# A nanobody against a Lasiosphaeriaceae oxidoreductase-like protein

The binder covered a largely helical surface of its target, an oxidoreductase-like protein from Lasiosphaeriaceae, where aromatic and charged side chains lay beside a short loop.

Target sequence: MGLLGFFGQSEADKRATEIRTGTVAPKRAERQRCWEARDGFFACLDAHEIIDPVKDEKAAGRACAKENVKFEQDCAREWVTYFKKWRVQDIRKRARLEALQAQGATKMDVNSDFAARR

Starting nanobody: QVQLQESGGGLEQPGGSLRLSCATSGVSISQLIVGWYRQAPGKQRELVATFFDDDFKLYADFVEGRFTISRDNAKNTVYLQMNGLRPEDTAVYYCHAIYERRGGSDFADYWGQGTQVTVSS

This is the structural model for those sequences.
Amino acid sequence: MGLLGFFGQSEADKRATEIRTGTVAPKRAERQRCWEARDGFFACLDAHEIIDPVKDEKAAGRACAKENVKFEQDCAREWVTYFKKWRVQDIRKRARLEALQAQGATKMDVNSDFAARR
Amino acid sequence: QVQLQESGGGLEQPGGSLRLSCATSGVSISQLIVGWYRQAPGKQRELVATFFDDDFKLYADFVEGRFTISRDNAKNTVYLQMNGLRPEDTAVYYCHAIYERRGGSDFADYWGQGTQVTVSS
Repeated sequence: MGLLGFFGQSEADKRATEIRTGTVAPKRAERQRCWEARDGFFACLDAHEIIDPVKDEKAAGRACAKENVKFEQDCAREWVTYFKKWRVQDIRKRARLEALQAQGATKMDVNSDFAARR
Repeated sequence: QVQLQESGGGLEQPGGSLRLSCATSGVSISQLIVGWYRQAPGKQRELVATFFDDDFKLYADFVEGRFTISRDNAKNTVYLQMNGLRPEDTAVYYCHAIYERRGGSDFADYWGQGTQVTVSS
């Protein structure tokens, strides 16, 4: 059953390729799968104390290969790149905000509310 | 509650330029990832460009350096500067936005009504 067998499998594979390459706008369910796959990969990185999966590619690949494969399959390539970049920025931003909060808390008086905005 | 309004479309000659605007309301545009899709008659909507942040923007391959996406936070607006227009760029251009959230069910996305770009052949 050569030709008939190809169409069922190739439709799902074709859609997956369209999503990965960013050729089409993803449907809501496809976007949800991408965000869920991202969260699964990032949870794995957290468990292995890996902050930057690009700089630490070998460590991430050894510890979180399955999660990264799913993430790269379920998301457009550029969204994968963005989310990996965003992870590093978000961790650094949180650390910076915590440092500013601690600094403001040690110097706070009744009028020092503005220090928390930085 | 987030609303998107496109403007700036029109008729141009090949090689001409247009600047599309996507004005947003209901939320600060800095909390959104905003992009442009286009749809020609009988085709699927296809990605044109996405503004992730000041240091990271995405362009579809067919853009070939002709378009530039930018954001003005003070005006709550994203722009698409379109240069070197070609007849195959003829389409309705849609602004698209997603909340920039990190976790759980942050999937609210928004579409504008579209603006027509026509490049004569």

All structures here were modelled, and every statement about binding is a prediction drawn from them rather than a measurement. Residues are numbered sequentially along each chain, not by an antibody scheme.

At the start, the binder's CDR1 and CDR2 loops met the target around Trp79 and Tyr82, CDR3 reached target Arg31 and Trp35, and the framework rested against target Ala25. Each variant was made from the best design so far, called the parent.

## 1. R102Y

R102Y left predicted affinity essentially unchanged and was not kept. In CDR3, Arg102 had only grazed target Arg38, whereas tyrosine lay against target Trp86 and Arg117. New hydrogen bonds formed elsewhere, but binder Arg101 came near target Arg38, and repulsion may have offset the gains.

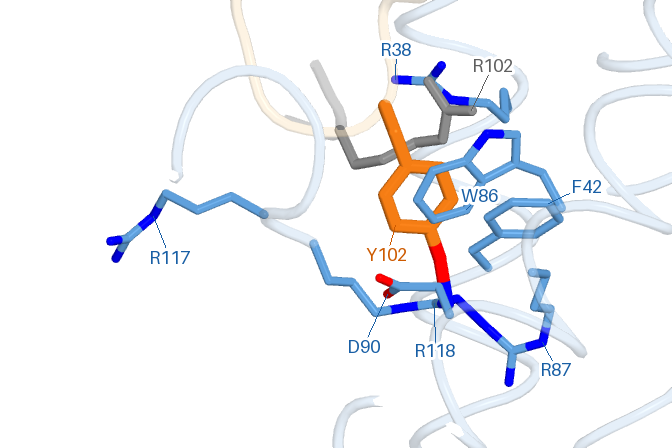
R102Y near target Arg38, Trp86 and Arg117, with the old side chain gray, the new one orange and target residues blue. Here and below, any dashes link polar atoms that lie close in one sampled model; a bond that most other predictions lack is treated as absent in the text.

## 2. F56T+R102K+D109L

F56T+R102K+D109L sharply decreased predicted affinity, and the variant could not be placed reliably. In the parent, CDR2 Phe56 contacted target Thr81 and Tyr82, and CDR3 Asp109 formed a salt bridge with target Arg31. Losing the ring or the charge probably mattered more than the conservative change at 102.

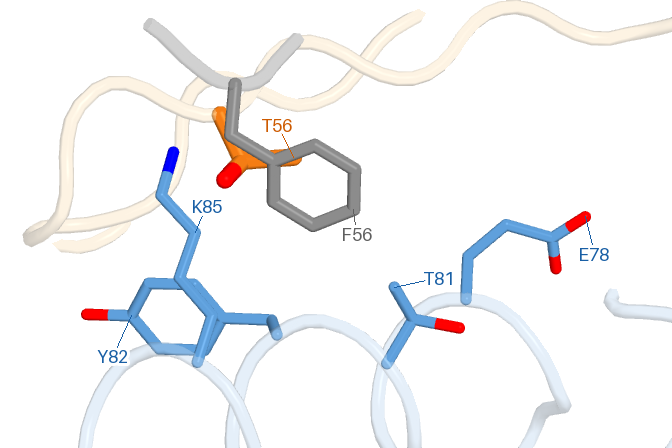
F56T, overlaid on the parent's pose, beside target Thr81 and Tyr82.

## 3. F52I+L58Y+R101G

With F52I+L58Y+R101G, predicted affinity fell steeply, and no dependable binding arrangement emerged. In CDR2, Phe52 had rested against target Trp79 and Tyr82, and Leu58 against target Glu78; CDR3 Arg101 had no consistent partner. Disrupted aromatic packing was plausible, although the mutations could not be separated.

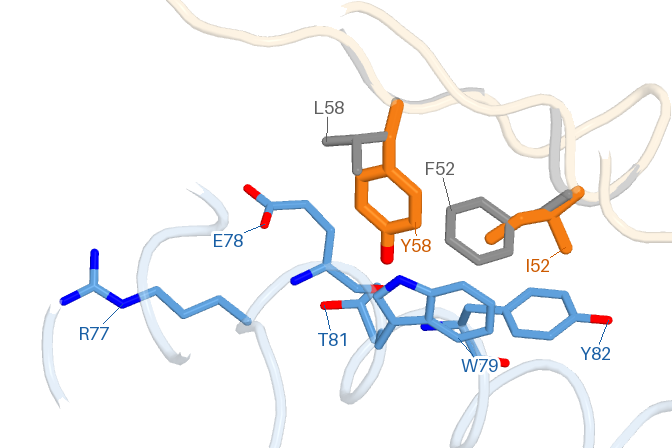
F52I+L58Y, overlaid on the parent's pose, near target Glu78, Trp79 and Tyr82.

## 4. F52P

F52P alone caused a large decrease in predicted affinity, leaving the binder's placement uncertain. Proline removed the aromatic ring that had met target Trp79 and Tyr82, and its constrained backbone may also have distorted CDR2.

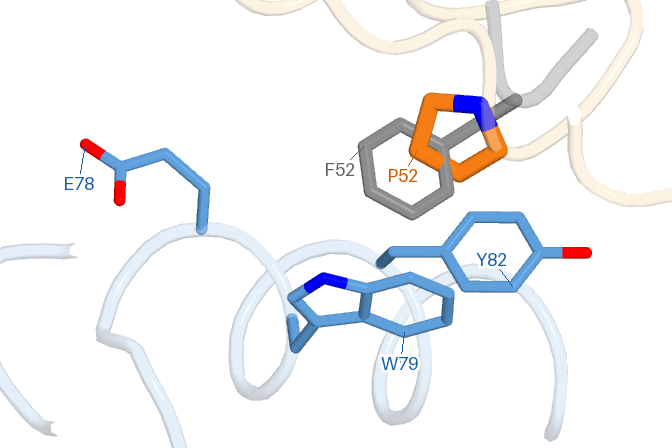
F52P, overlaid on the parent's pose, facing target Trp79 and Tyr82.

## 5. L58M+I98F+E100A

L58M+I98F+E100A increased predicted affinity and became the parent. Binder Met58 retained the contact with target Glu78. In CDR3, Phe98 met target Arg31, Trp35 and Trp79, as isoleucine had, while Ala100 gave up glutamate's hydrogen bond to target Tyr82. Binder Phe107 gained a backbone hydrogen bond with target Arg31. A larger ring may have fitted the tryptophans better, but no single mutation could be credited.

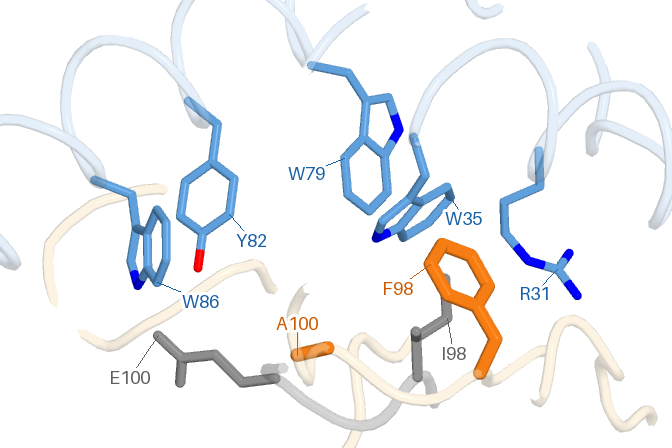
I98F+E100A among target Arg31, Trp35, Trp79 and Tyr82.

## 6. F52I+F98V+F107R

For F52I+F98V+F107R, predicted affinity decreased greatly, and the modelled complex was unreliable. Three interface rings disappeared, including CDR3 Phe107, which had contacted target Arg28, Gln32 and Trp35. Its replacement may also have been repelled by the target's nearby arginines.

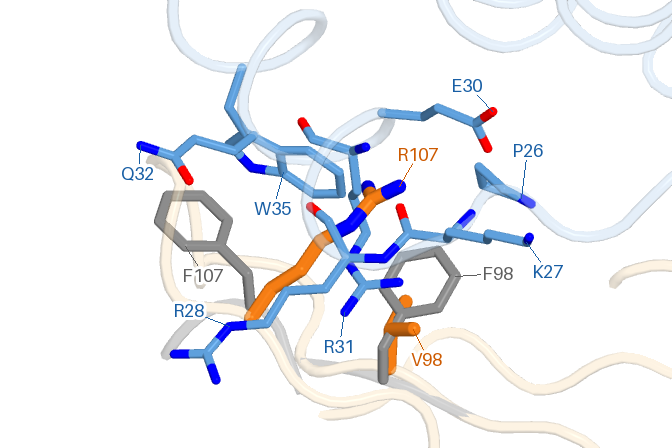
F98V+F107R, overlaid on the parent's pose, near target Arg28, Arg31 and Trp35.

## 7. F52D+F107L+A108V

F52D+F107L+A108V brought a steep drop in predicted affinity, with no trustworthy pose to inspect. Aspartate put a negative charge where binder Phe52 had met aromatic rings, a likely penalty. Leucine removed another ring, while valine enlarged CDR3 Ala108, which had only brushed target Arg28 and Arg31.

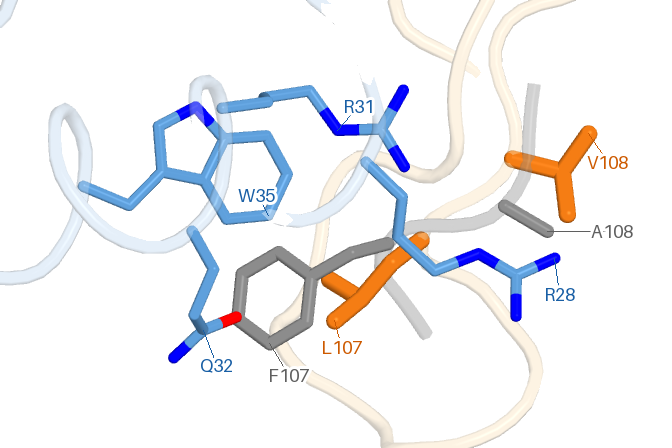
F107L+A108V beside target Arg28, Arg31, Gln32 and Trp35.

## 8. G104A

G104A raised predicted affinity and was carried forward. The CDR3 glycine had made no lasting contact, but alanine nestled against target Trp35 and Glu36 and formed a backbone hydrogen bond with target Asp39. Binder Phe56 also reached target Glu78. The added methyl group may have supplied packing while steadying a flexible loop.

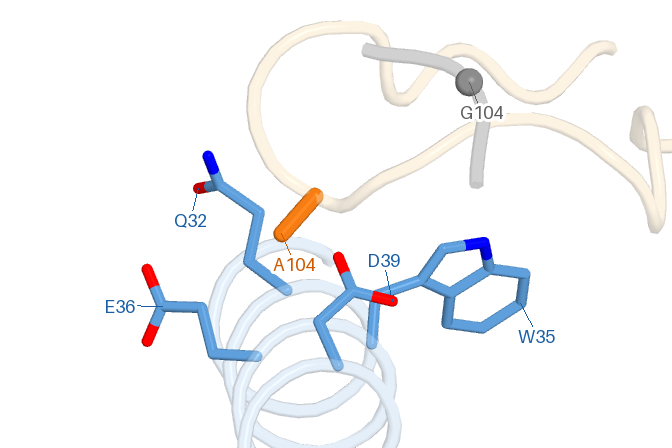
G104A near target Trp35, Glu36 and Asp39, with the parent overlaid on the new pose.

## 9. F52Y

F52Y greatly decreased predicted affinity, and the binder's position became uncertain. Phe52 had fitted against target Glu78, Trp79 and Tyr82. Tyrosine adds only a hydroxyl, so the result suggested a snug site with little tolerance for extra bulk or polarity.

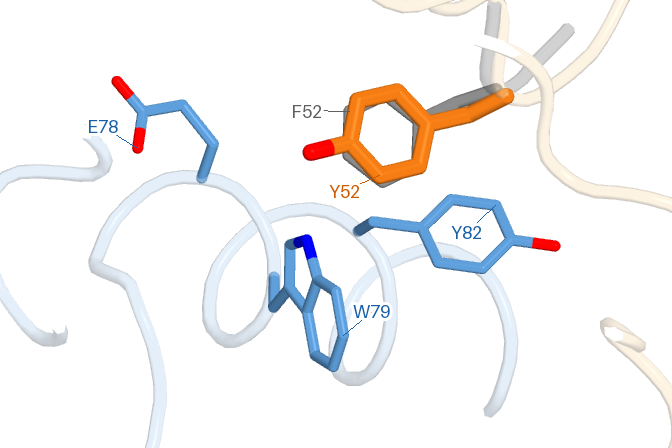
F52Y beside target Glu78, Trp79 and Tyr82.

## 10. Y99D

With Y99D, predicted affinity increased, giving a new parent. Both side chains at this CDR3 position merely skimmed target Trp35, so direct contacts did not explain the gain. Binder Ala100 gained contact with target Trp86 while binder Phe107 lost target Gln32, suggesting a loop adjustment.

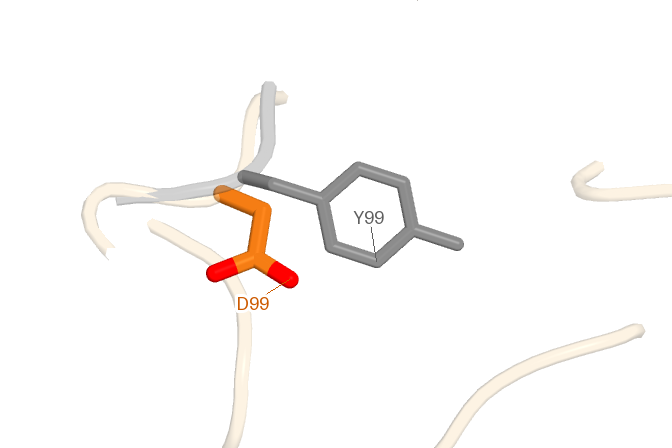
Y99D, with no target residue close enough to be drawn.

## 11. A108S

A108S decreased predicted affinity and was dropped. Where alanine had no steady partner, serine hydrogen-bonded to target Arg28, and other CDR3 contacts appeared. However, framework Gln44 lost hydrogen bonds to target Arg15 and Glu18, framework Arg45 lost its backbone bond with target Ala25, and binder Arg102 approached the like-charged target Arg94. These costs apparently outweighed the gains.

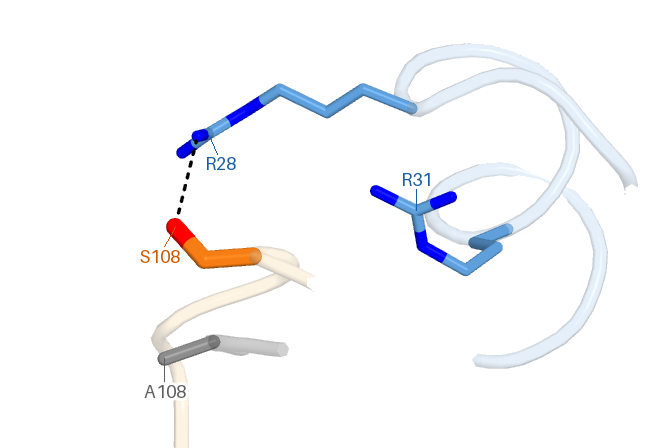
A108S next to target Arg28 and Arg31.

## 12. H96W+A100Q+A108W

H96W+A100Q+A108W lowered predicted affinity. In CDR3, Trp96 reached target Trp79 and Trp108 reached target Arg28, where their predecessors had made little contact. Gln100 hydrogen-bonded to target Tyr82 but lacked alanine's contact with target Phe83 and backbone bond with target Arg38. Binder Arg101 and Arg102 also lost interactions, so the added bulk may have displaced the loop.

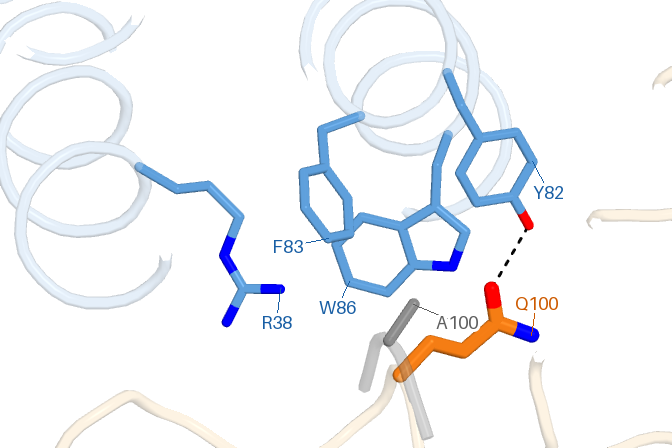
A100Q among target Arg38, Tyr82, Phe83 and Trp86.

## 13. I33Y

I33Y produced a large decrease in predicted affinity and no convincing complex. CDR1 Ile33 had sat against target Trp79 and Tyr82, where there was probably too little room for tyrosine.

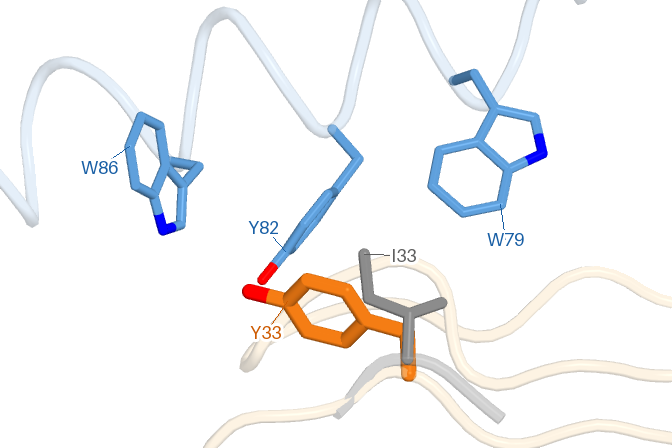
I33Y, overlaid on the parent's pose, near target Trp79, Tyr82 and Trp86.

## 14. F107E

After F107E, predicted affinity fell sharply. Phenylalanine had contacted target Arg31 and Trp35 and made a backbone hydrogen bond with target Arg28; glutamate held no consistent contact. Binder Gln44 and Arg102 lost hydrogen bonds too. A new salt bridge from binder Asp106 to target Arg28 seemingly could not compensate.

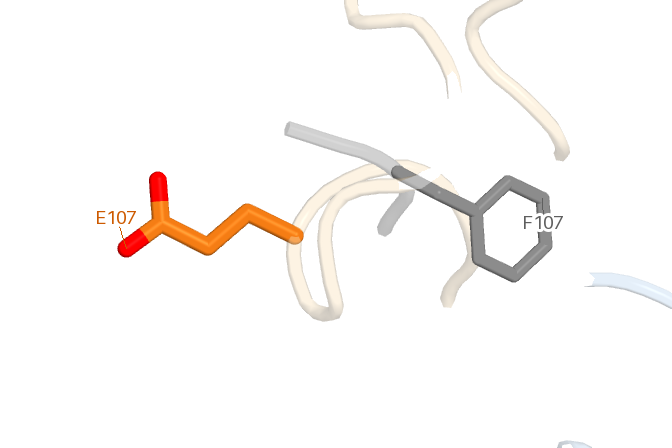
F107E, with the parent overlaid on the new pose and no target residue near enough to draw.

## 15. M58Y+R101Y+F107A

M58Y+R101Y+F107A strongly decreased predicted affinity. Binder Tyr58 still met target Glu78, but Tyr101 lost arginine's contact with target Trp86. Ala107 touched target Trp35 and made a backbone bond with target Arg31, yet offered far less surface than phenylalanine. Framework contacts with target Arg15 and Ala25 also vanished, so several losses may have contributed.

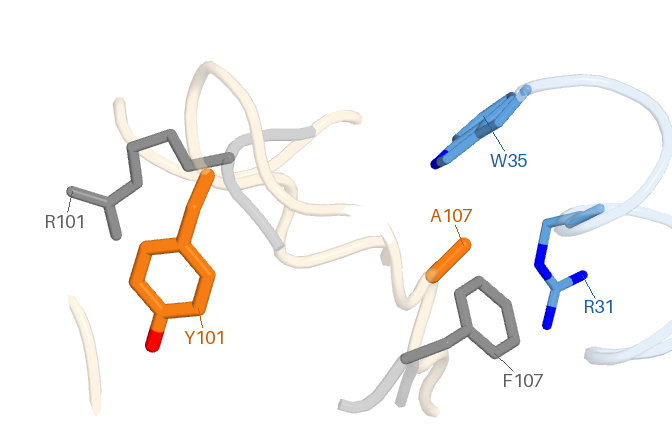
R101Y+F107A with target Arg31 and Trp35, the parent overlaid on the new pose.

## 16. I33V

I33V increased predicted affinity and was retained. Valine kept the contact with target Tyr82 but no longer reached target Trp79, while binder Phe98 gained target Phe83. Trimming CDR1 may have let neighbouring rings settle, consistent with the large loss seen with tyrosine here.

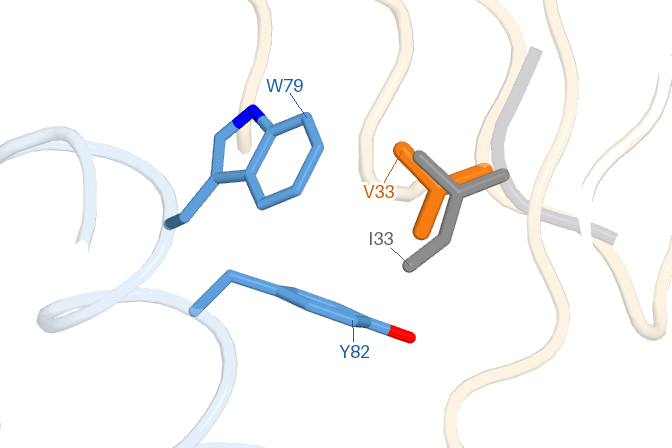
I33V beside target Trp79 and Tyr82.

## 17. G103Q

G103Q decreased predicted affinity by a wide margin. Both residues at this CDR3 position only grazed target Trp35, Arg38 and Asp39, although framework Leu47 lost its packing against target Thr23. The contacts did not readily explain so large a drop; the loop may have needed glycine's backbone freedom.

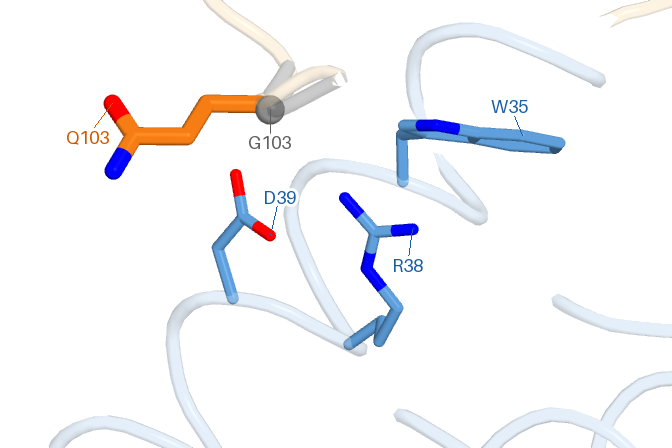
G103Q near target Trp35, Arg38 and Asp39.

## The resulting design

The best design carried I33V+L58M+I98F+Y99D+E100A+G104A. Its interface was modelled confidently, and its predicted affinity was far higher than at the start.

Final sequence: QVQLQESGGGLEQPGGSLRLSCATSGVSISQLVVGWYRQAPGKQRELVATFFDDDFKMYADFVEGRFTISRDNAKNTVYLQMNGLRPEDTAVYYCHAFDARRGASDFADYWGQGTQVTVSS

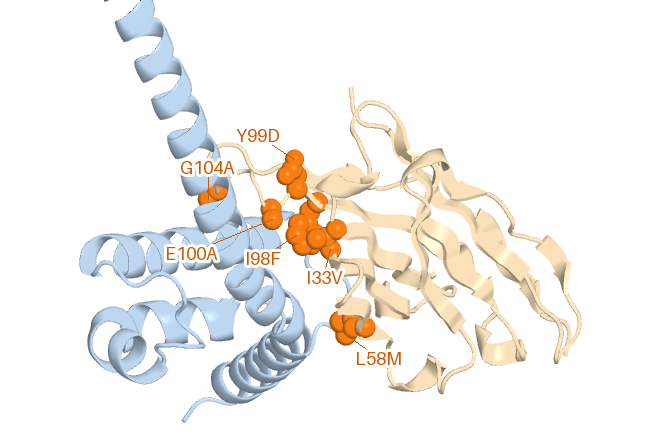
The whole final complex, with the target pale blue, the binder pale orange and side chains that differ from the start as orange spheres.

## What this target wants from a binder

The predictions favored binder phenylalanines at 52, 98 and 107 against the target's aromatic surface of Trp35, Trp79, Tyr82 and Phe83. Single mutations supported Phe52 and Phe107, whereas position 98 was changed only in combinations. Around these rings, small side chains fared best: valine at 33, glycine at 103, alanine at 104 and 108 and, less certainly, alanine at 100. Aspartate was preferred to tyrosine at 99, for unclear reasons.

In the favored model, binder Phe56 and Met58 covered target Glu78, binder Asp53 paired with target Lys85, and binder Asp109 with target Arg28 and Arg31. Framework Gln44, Arg45 and Leu47 held the target loop from Thr23 to Ala25.

The predictions argued against replacing binder Phe52, even with tyrosine, adding bulk at 33 or 103, or putting a charge at 107. They also disfavored new contacts that came at the expense of existing CDR3 and framework hydrogen bonds.